# Fitting a minibinder to the helical face of an Hpt domain

The surface covered by this binder was a mostly helical face of an Hpt domain-containing protein from Desulfobulbus sp., where hydrophobic side chains lay among polar and charged ones. The binder was a minibinder of 91 residues.

Target sequence: MKGQTYRQTIRDHLASAYLLTEEKIDAVLPAFLDTLLAHMLRLEKNLADNDLEQLAKSGHVLKGALLNLGLHELADMAHAIEQCCATPATVPELPQQVSRLRTEIASFTRQAPRRTKQR

Starting binder sequence: MSEKEIKELEESAEEYIDKMFEEALKLVEEFAEEIKDKDAKEVLRELMKKHGVTPIELMAFVLGFFDFEDEEFKKMGLYLIILASELLDEQ

Co-folded model of the target and the binder:
């Protein structure tokens, strides 16, 4: 259910901010979701490597991509991760915060196999 | 499908995205330089062919990497999305 709400939010944003038609939104949405997933995986890899500098950078990139798709609540979560990287006392919170963001992103990027459109 | 198989598919998609973004970045840099004296839509068409980047891939790159809080990135990003959308209509 939450994943359907995120997808509808993206679709509404693509139509209003970039004036894309429903047909074009259907055509491009898989590529945008693949891009978000790639950013999320990069964020998780940087956390696993304990590389706080790269984790902050990947958090910043993910925040920007989420904003560009109209997902402001999720962008706030990515921003919080970025801020944690800069605040030593909060660094122990990073695994939980990254896991929370992954759960939200997975709710709308894993809904169906993305086997179409081998561009 | 197992969790391991799902992770392998996601990692393969990540590698494709990284390679495409390398070409899309080169495309955007060349586009910004070449449109100073040329028709922007025709420049973009030629650069897409040169770099093997589709209109859909270019839009994904713009939305995935451009900082729309920066006015210069916003102007270029919207322009590229408009042109890519027009080229998509021609296909």
């Amino acid at each position: 259910m939450k994943g359907q709400t995120y997808r509808q939010t993206i679709r509404d944003h693509l139509a209003s901010a970039y004036l894309l038609t429903e047909e074009k939104i259907d055509a491009v949405l898989p590529a945008f979701l693949d891009t978000l997933l790639a950013h999320m995986l990069r964020l998780e890899k940087n956390l696993a490597d304990n590389d706080l500098e790269q984790l902050a950078k990947s958090g910043h990139v993910l925040k920007g991509a989420l904003l560009n798709l109209g997902l402001h609540e999720l962008a706030d979560m990515a921003h919080a991760i970025e801020q944690c990287c800069a605040t030593p006392a909060t660094v122990p919170e990073l695994p939980q915060q990254v896991s929370r963001l992954r759960t939200e992103i997975a709710s709308f990027t894993r809904q169906a196999p993305r086997r179409t459109k081998q561009r | 499908m197992s969790e391991k198989e799902i992770k392998e598919l996601e990692e393969s998609a990540e590698e494709y995205i990284d390679k495409m973004f390398e070409e899309a970045l080169k495309l955007v840099e060349e586009f910004a330089e070449e449109i100073k004296d040329k028709d922007a839509k025709e420049v973009l068409r030629e650069l897409m062919k040169k770099h093997g980047v589709t209109p859909i891939e270019l839009m994904a790159f713009v939305l995935g990497f451009f900082d729309f809080e920066d006015e210069e990135f916003k102007k270029m990003g919207l322009y590229l999305i408009i042109l890519a959308s027009e080229l998509l209509d021609e296909q």

Binder helix 1 ran along the target's D34, T35, L37 and A38, with salt bridges to R42 and R102. Helix 3 and the following loop covered the target's A27, V28, A31, F32, H39 and N68, while helix 4 met its Y18 and K24.

Every structure and every verdict on binding here came from computation, and none from measurement. Each mutant was built on the best design so far, called the reference, and compared with it. All substitutions are in the binder.

## Helix 1 and helix 3

Compared with the reference, the binder carrying E10Y and D18V showed essentially no change in predicted affinity. Binder E10 had touched target L37 and paired with R102, whereas the tyrosine lay against target L37, L41 and A112. Binder D18 had paired with target R42, and the valine found no steady partner. Added packing may have offset the two lost salt bridges. Neither substitution was kept.

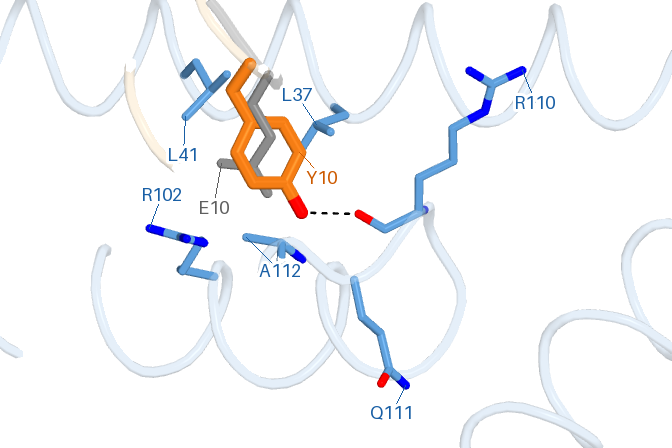
E10Y near target L37, L41, R102 and A112, with the old side chain in gray, the new one in orange and target residues in blue. In every panel, a dashed line is a polar contact in that particular model; the text counts only contacts that most of the models share.

When E3Y was applied, predicted binding stayed flat. Neither side chain made steady contact with the target, so the aromatic ring had little to offer there. A salt bridge appeared elsewhere, between binder E14 and target K45, without evident benefit. The reference stood.

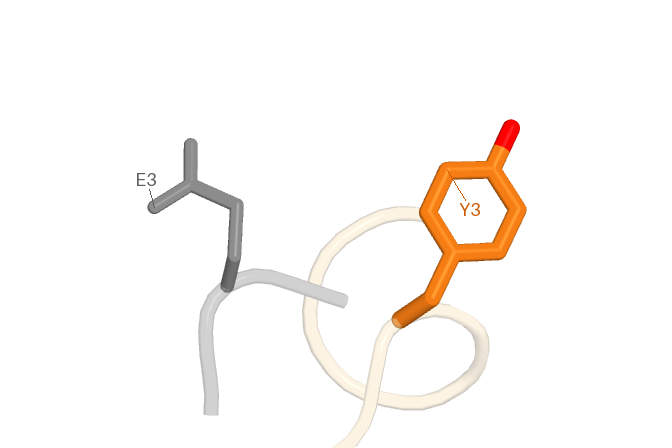
E3Y, with the old binder laid onto the new pose and no target residue close enough to draw.

In the mutant with I56V and E57P, the modelled hold on the target was about the same. Binder I56 had rested on target A27 and V28, and the shorter valine reached only V28. Position 57 had no steady partner before or after. The A27 contact seemed dispensable, but the pair brought no gain and was dropped.

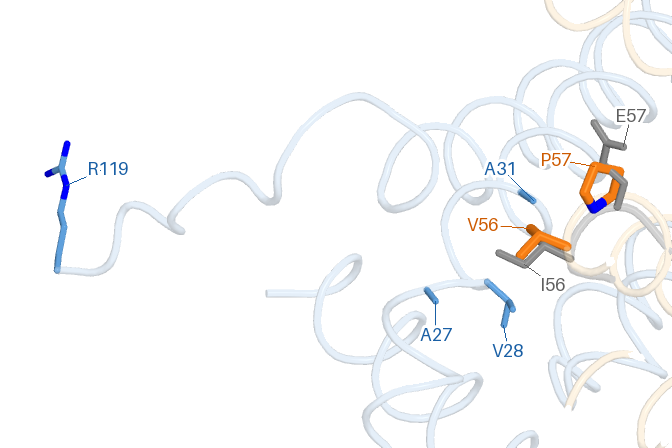
I56V and E57P near target A27, V28, A31 and R119.

F65H left predicted affinity roughly where it was. Histidine lay against target H39 just as phenylalanine had, suggesting that a smaller, more polar ring could fill the same role. The reference kept F65.

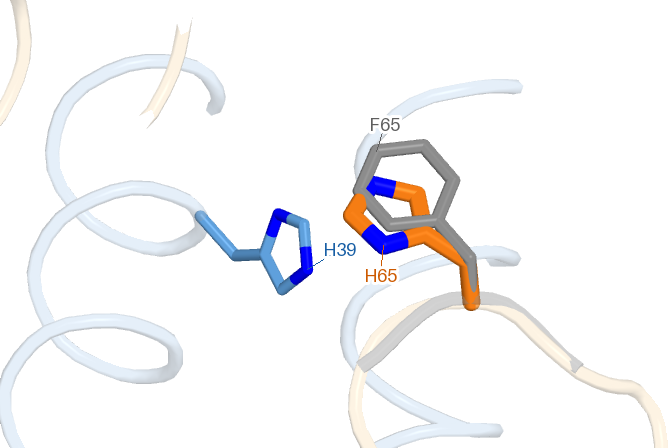
F65H beside target H39.

## Helix 1 and helix 4

The mutant with E14M and L88M was predicted to engage the target more strongly than the reference did. Binder E14 had only grazed target A38, L41 and R42, while methionine settled against L41 and R42. In helix 4, L88 had brushed target K24, and M88 packed against both K24 and V28, although binder M59 lost touch with V28.

Methionine is long, flexible and nonpolar, which suits both hydrophobic neighbours and the carbon stems of lysine and arginine. Firmer packing probably explained the gain, though neither substitution was tested alone. Both entered the reference.

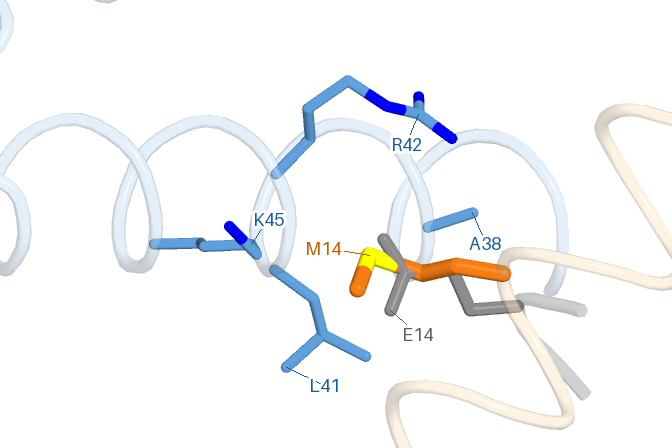
E14M among target A38, L41, R42 and K45.

Relative to this new reference, the binder carrying L78P showed a loss of predicted affinity. Proline still touched target Y18, as leucine had, and binder M59 regained target V28, so the contacts did not explain the decline. Proline lacks the amide hydrogen used in helical hydrogen bonding and may have strained helix 4. L78 stayed.

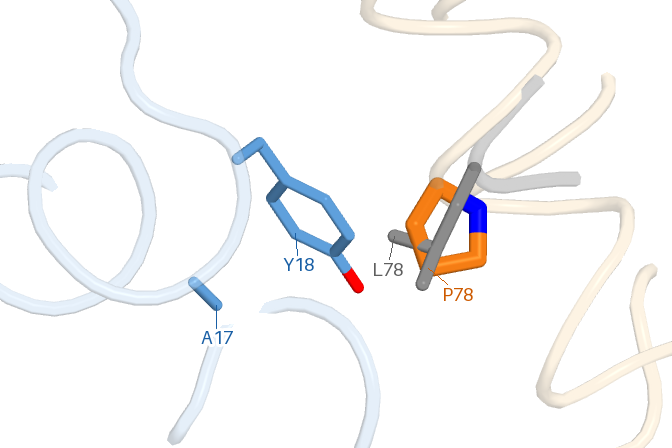
L78P next to target A17 and Y18.

## The centre of the interface and the loop after helix 3

With A13Q and G64F applied, predicted binding went down. Binder A13 had no steady partner, and glutamine merely skimmed target D34. Binder G64 had made a backbone hydrogen bond to target H39. Phenylalanine lost that bond and pressed against target F32, T35, L36, H39, V61 and A65.

Neighbouring contacts rearranged too, with binder M14, I17 and M59 leaving target L41, A38 and F32, respectively. The ring may have crowded a spot where glycine allowed a close approach, although A13Q could have contributed. A residue can touch more of the target without the design improving. Both were discarded.

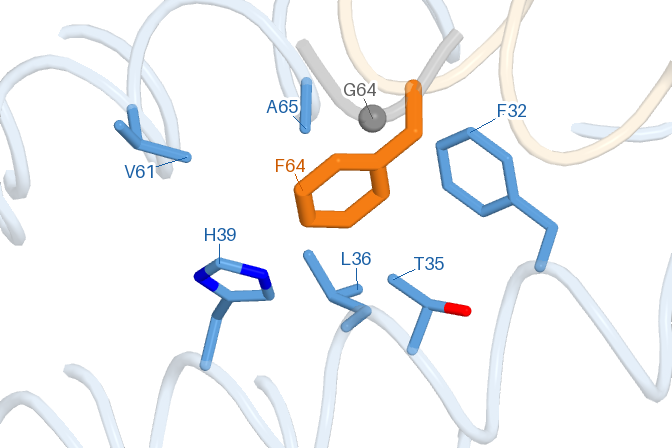
G64F surrounded by target F32, T35, L36, H39, V61 and A65.

In the mutant with L9E and F68E, the computed hold on the target was weaker. Binder L9 had leaned on target R114, and glutamate made no steady contact. Binder F68 had covered target Y18 and N68, whereas E68 touched only L67. A charged side chain is a poor substitute for a ring packed against tyrosine, a plausible cause of the loss. The reference was unchanged.

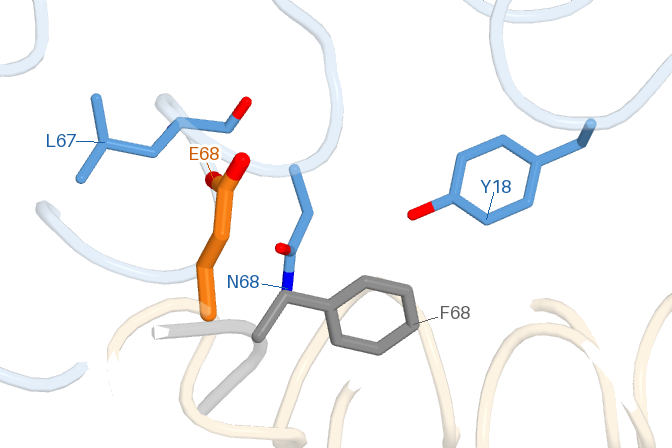
F68E near target Y18, L67 and N68.

Together, M1V and F68W lowered predicted affinity. Binder position 1 had no steady target contact in either form. Tryptophan preserved the packing on target Y18 and N68 and even added a hydrogen bond to N68, so the contacts gave no clear reason for the decline. With the previous mutant, this hinted that the site suited phenylalanine's particular size and shape, though each test included a second substitution. The pair was dropped.

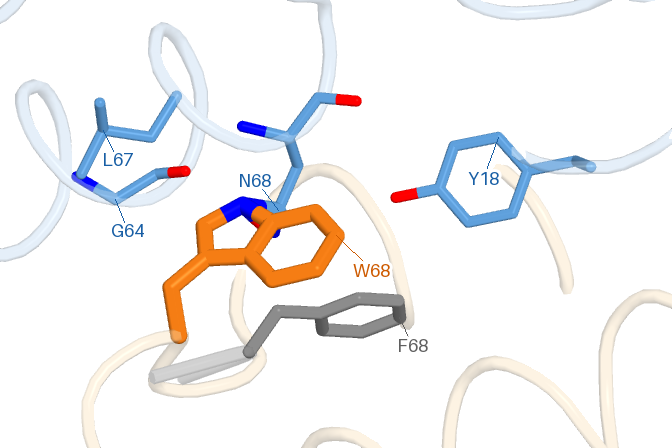
F68W near target Y18, G64, L67 and N68.

The mutant with L9R and S85N was predicted to engage the target about as strongly as the reference did. Arginine gave up binder L9's contact with target R114, while asparagine reproduced serine's hydrogen bonds to target K24, including the backbone one. The R114 contact therefore looked expendable, which pointed toward F68E as the more likely culprit earlier. Neither substitution was carried forward.

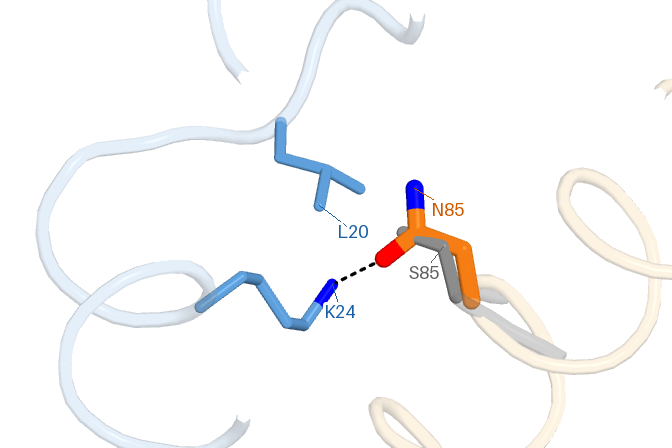
S85N beside target L20 and K24.

Against the reference, the binder carrying I17N and L63V showed a gain in predicted affinity. Binder I17 had rested on target A38, and asparagine had no steady partner. V63 kept leucine's packing on target Y18, F32, N68 and L69, as well as the backbone hydrogen bond to N68.

The binder also shifted on the target. Its E15 gained a backbone hydrogen bond to target R42, and its Y16 packed against A38 and hydrogen-bonded to H39. Meanwhile, binder E10 and M14 left target L41, and M14 also left R42. Smaller side chains may have let the helices seat more comfortably, but the credit could not be divided. Both substitutions joined the reference.

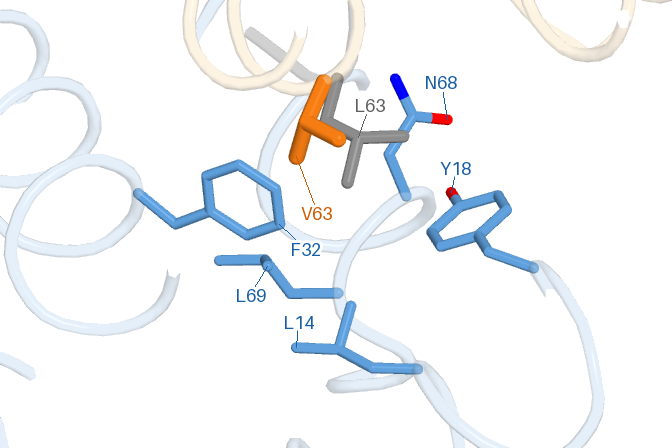
L63V among target L14, Y18, F32, N68 and L69.

## Around target K24, H39 and L67

When E69Y and S85A were introduced, predicted binding held level. Tyrosine turned binder E69's glancing contact with target L67 into real packing. Alanine lost serine's hydrogen bonds to target K24 but still lay against it. Either the two effects cancelled or both were small, and the reference stood.

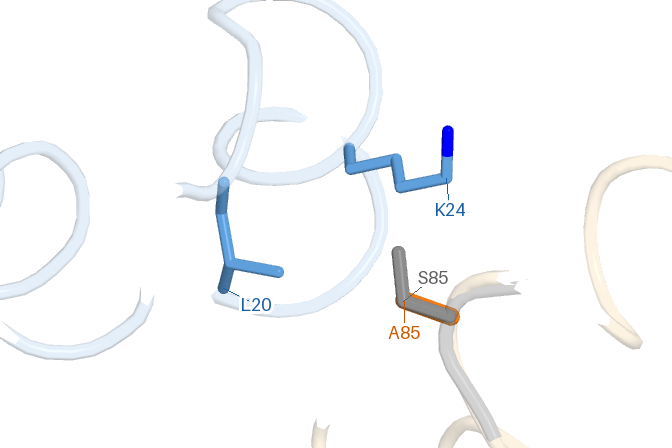
S85A beside target L20 and K24.

In the mutant with V63A and F65D, the modelled hold was practically unchanged. Alanine retained target F32 and the backbone bond to N68 but lost the packing on Y18, N68 and L69. Binder F65 had covered target H39 and V61, while aspartate only brushed V61. The pose moved again: binder E10 and M14 returned to target L41, and the recent E15 and Y16 contacts disappeared. Restored helix 1 packing may have compensated for the smaller side chains. Neither was kept.

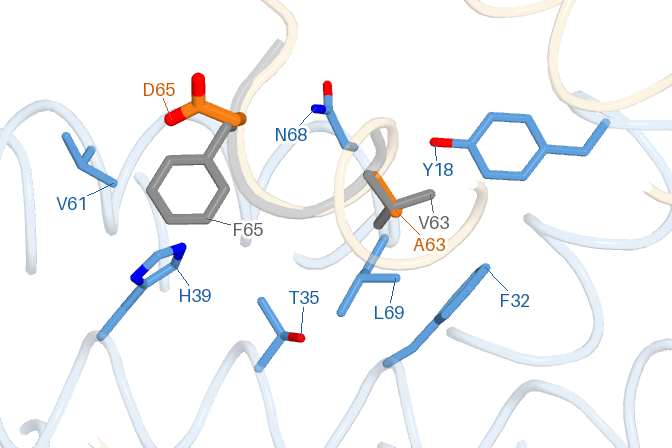
V63A and F65D near target Y18, F32, H39, V61, N68 and L69.

F65N on its own kept predicted affinity about the same. Asparagine replaced the ring's packing on target H39 and V61 with a hydrogen bond to H39, and helix 1 exchanged contacts as in the previous mutant. Histidine can accept either a nonpolar or a polar neighbour, which may explain the tolerance. F65 remained.

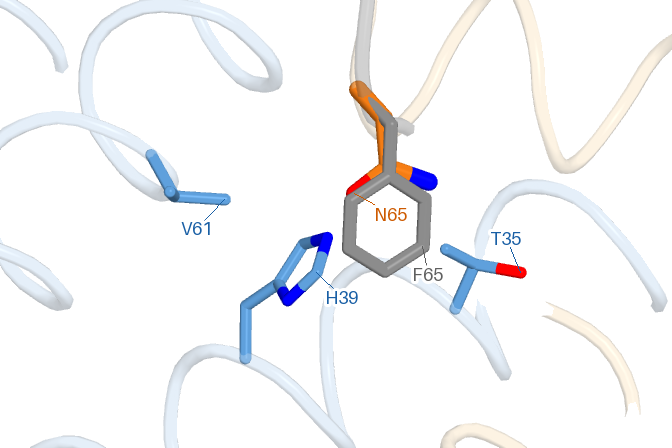
F65N near target T35, H39 and V61.

The mutant with F65T and E69W was predicted to engage the target far less strongly than the reference did. Threonine left target H39 and V61 and only grazed N68, while tryptophan lost even E69's faint contact with target L67. The pose shifted, bringing binder A13 against target P113 and again swapping the E15 and Y16 contacts for packing on L41.

Losing H39 could hardly be the whole explanation, since the F65D mutant had lost it too. Branched threonine or bulky tryptophan may have disturbed the end of helix 3 and its loop, but neither was isolated. Both were rejected.

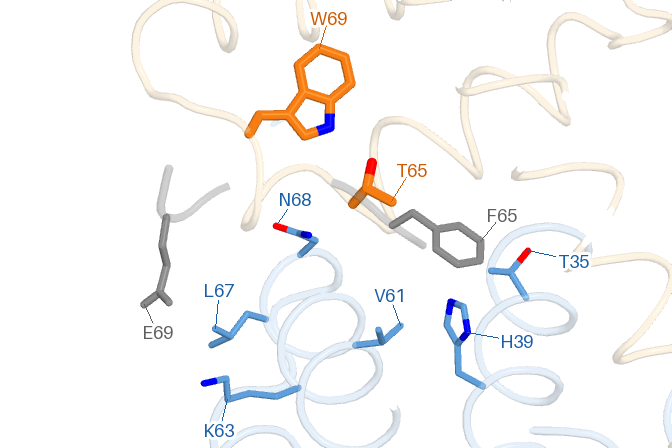
F65T and E69W near target H39, V61, L67 and N68.

## Along target A38, L41 and N68

Compared with the reference, the binder carrying A13L gained predicted affinity. Alanine had made no steady contact, whereas leucine reached target D34, L37 and A38. Binder E10 and M14 regained target L41, and E10 paired with R102, while the E15 and Y16 contacts were lost.

Much the same exchange had occurred in other mutants without benefit, so leucine's own packing on this largely nonpolar patch was the likelier cause. This single substitution was carried into the reference.

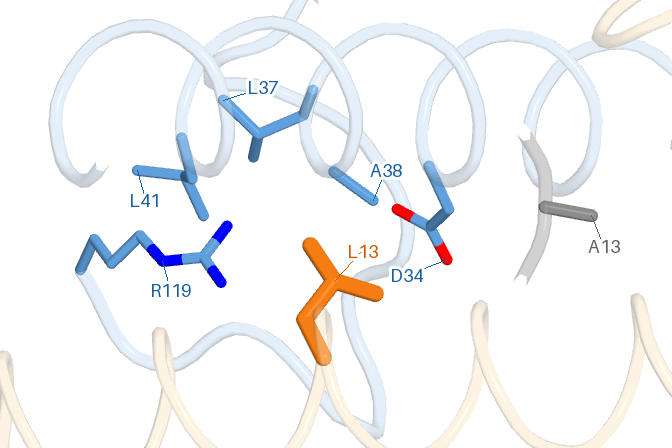
A13L near target D34, L37, A38 and L41, with the old binder laid onto the new pose.

Once V43I and F65N were applied, predicted binding fell. Binder position 43, in helix 2, had no steady target contact either way. Asparagine again traded packing on target H39 for a hydrogen bond. Because F65N had been neutral before, the loss might have come from V43I acting within the binder, or from asparagine fitting less well once L13 was present. The contacts could not settle this, and both were dropped.

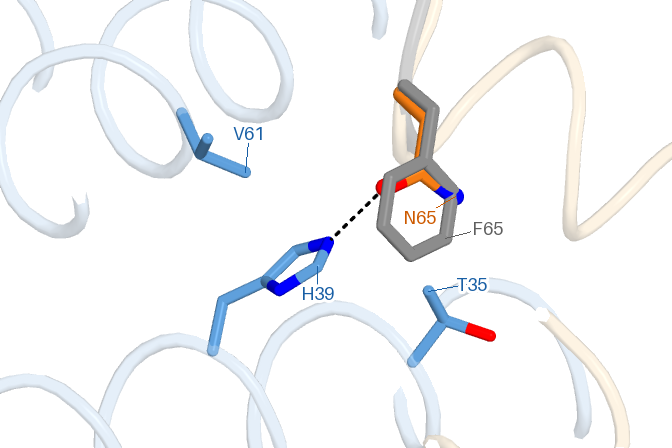
F65N near target T35, H39 and V61.

In the mutant with F66M and F73Q, the computed hold on the target was about equal to that of the reference. Methionine kept position 66's hydrogen bond to target N68, understandably for a bond involving the backbone, and position 73 had no steady partner in either form. Binder M59 gained target L20 and V28, while A60 and V63 lost packing on target A31 and N68, respectively. The reference was retained.

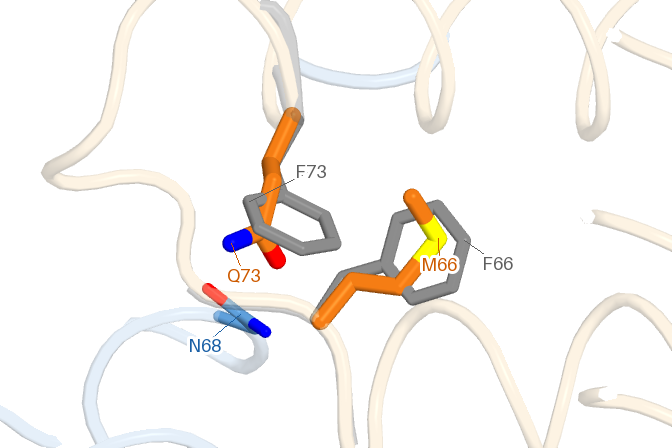
F66M and F73Q, with target N68.

E10L lowered predicted affinity. Leucine kept the contact with target L41 but could not form the salt bridge to R102, and binder V63 lost its packing on target N68. The missing charge pair probably mattered here. The earlier E10Y mutant had lost it without an overall penalty, but in a different background and with broader packing that may have compensated. E10 stayed.

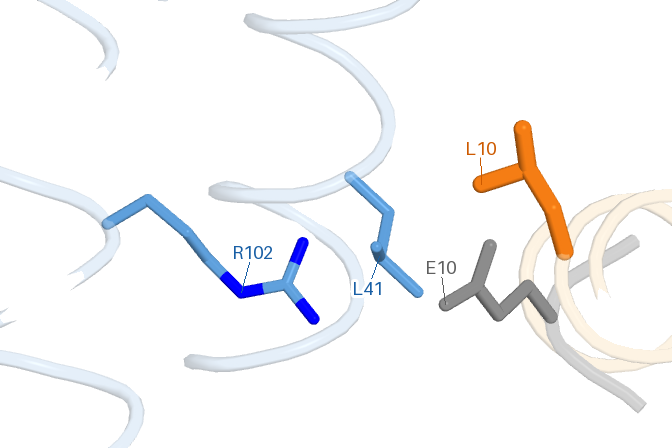
E10L near target L41 and R102.

## What this target wants from a binder

The best design carried A13L, E14M, I17N, L63V and L88M. Its predicted binding was far better than that of the starting binder, and its interface was modelled with confidence.

Final binder sequence: MSEKEIKELEESLMEYNDKMFEEALKLVEEFAEEIKDKDAKEVLRELMKKHGVTPIELMAFVVGFFDFEDEEFKKMGLYLIILASELMDEQ

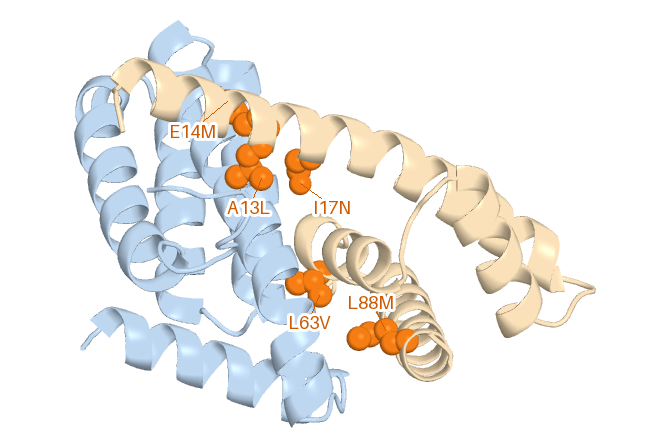
The final complex, with the target in pale blue, the binder in pale orange and side chains that differ from the start as orange spheres.

Along helix 1, the predictions favored nonpolar side chains long enough to reach the target: leucine at 13 for target D34, L37 and A38, and methionine at 14 for L41 and R42. Binder E10 and D18 flanked them with salt bridges to target R102 and R42, and N17 rested on target A38 in the final model.

In the centre, they favored a close fit. Binder I56, M59, A60 and V63 covered the patch around target V28 and F32, while V63, G64 and F66 made backbone hydrogen bonds to target N68 and H39. Binder F68, L78 and I81 surrounded target Y18 with hydrophobic side chains. At the edge, binder M88 lay on target V28, and S85 and D89 gave target K24 polar partners. Positions 65 and 85 accepted several side chains, although tolerance at 65 depended on the accompanying changes.

The predictions argued against proline at binder position 78, leucine at 10, and F65T combined with E69W. Less directly, because other substitutions came with them, they also argued against a bulky ring at 64 and against replacing F68 with glutamate or tryptophan.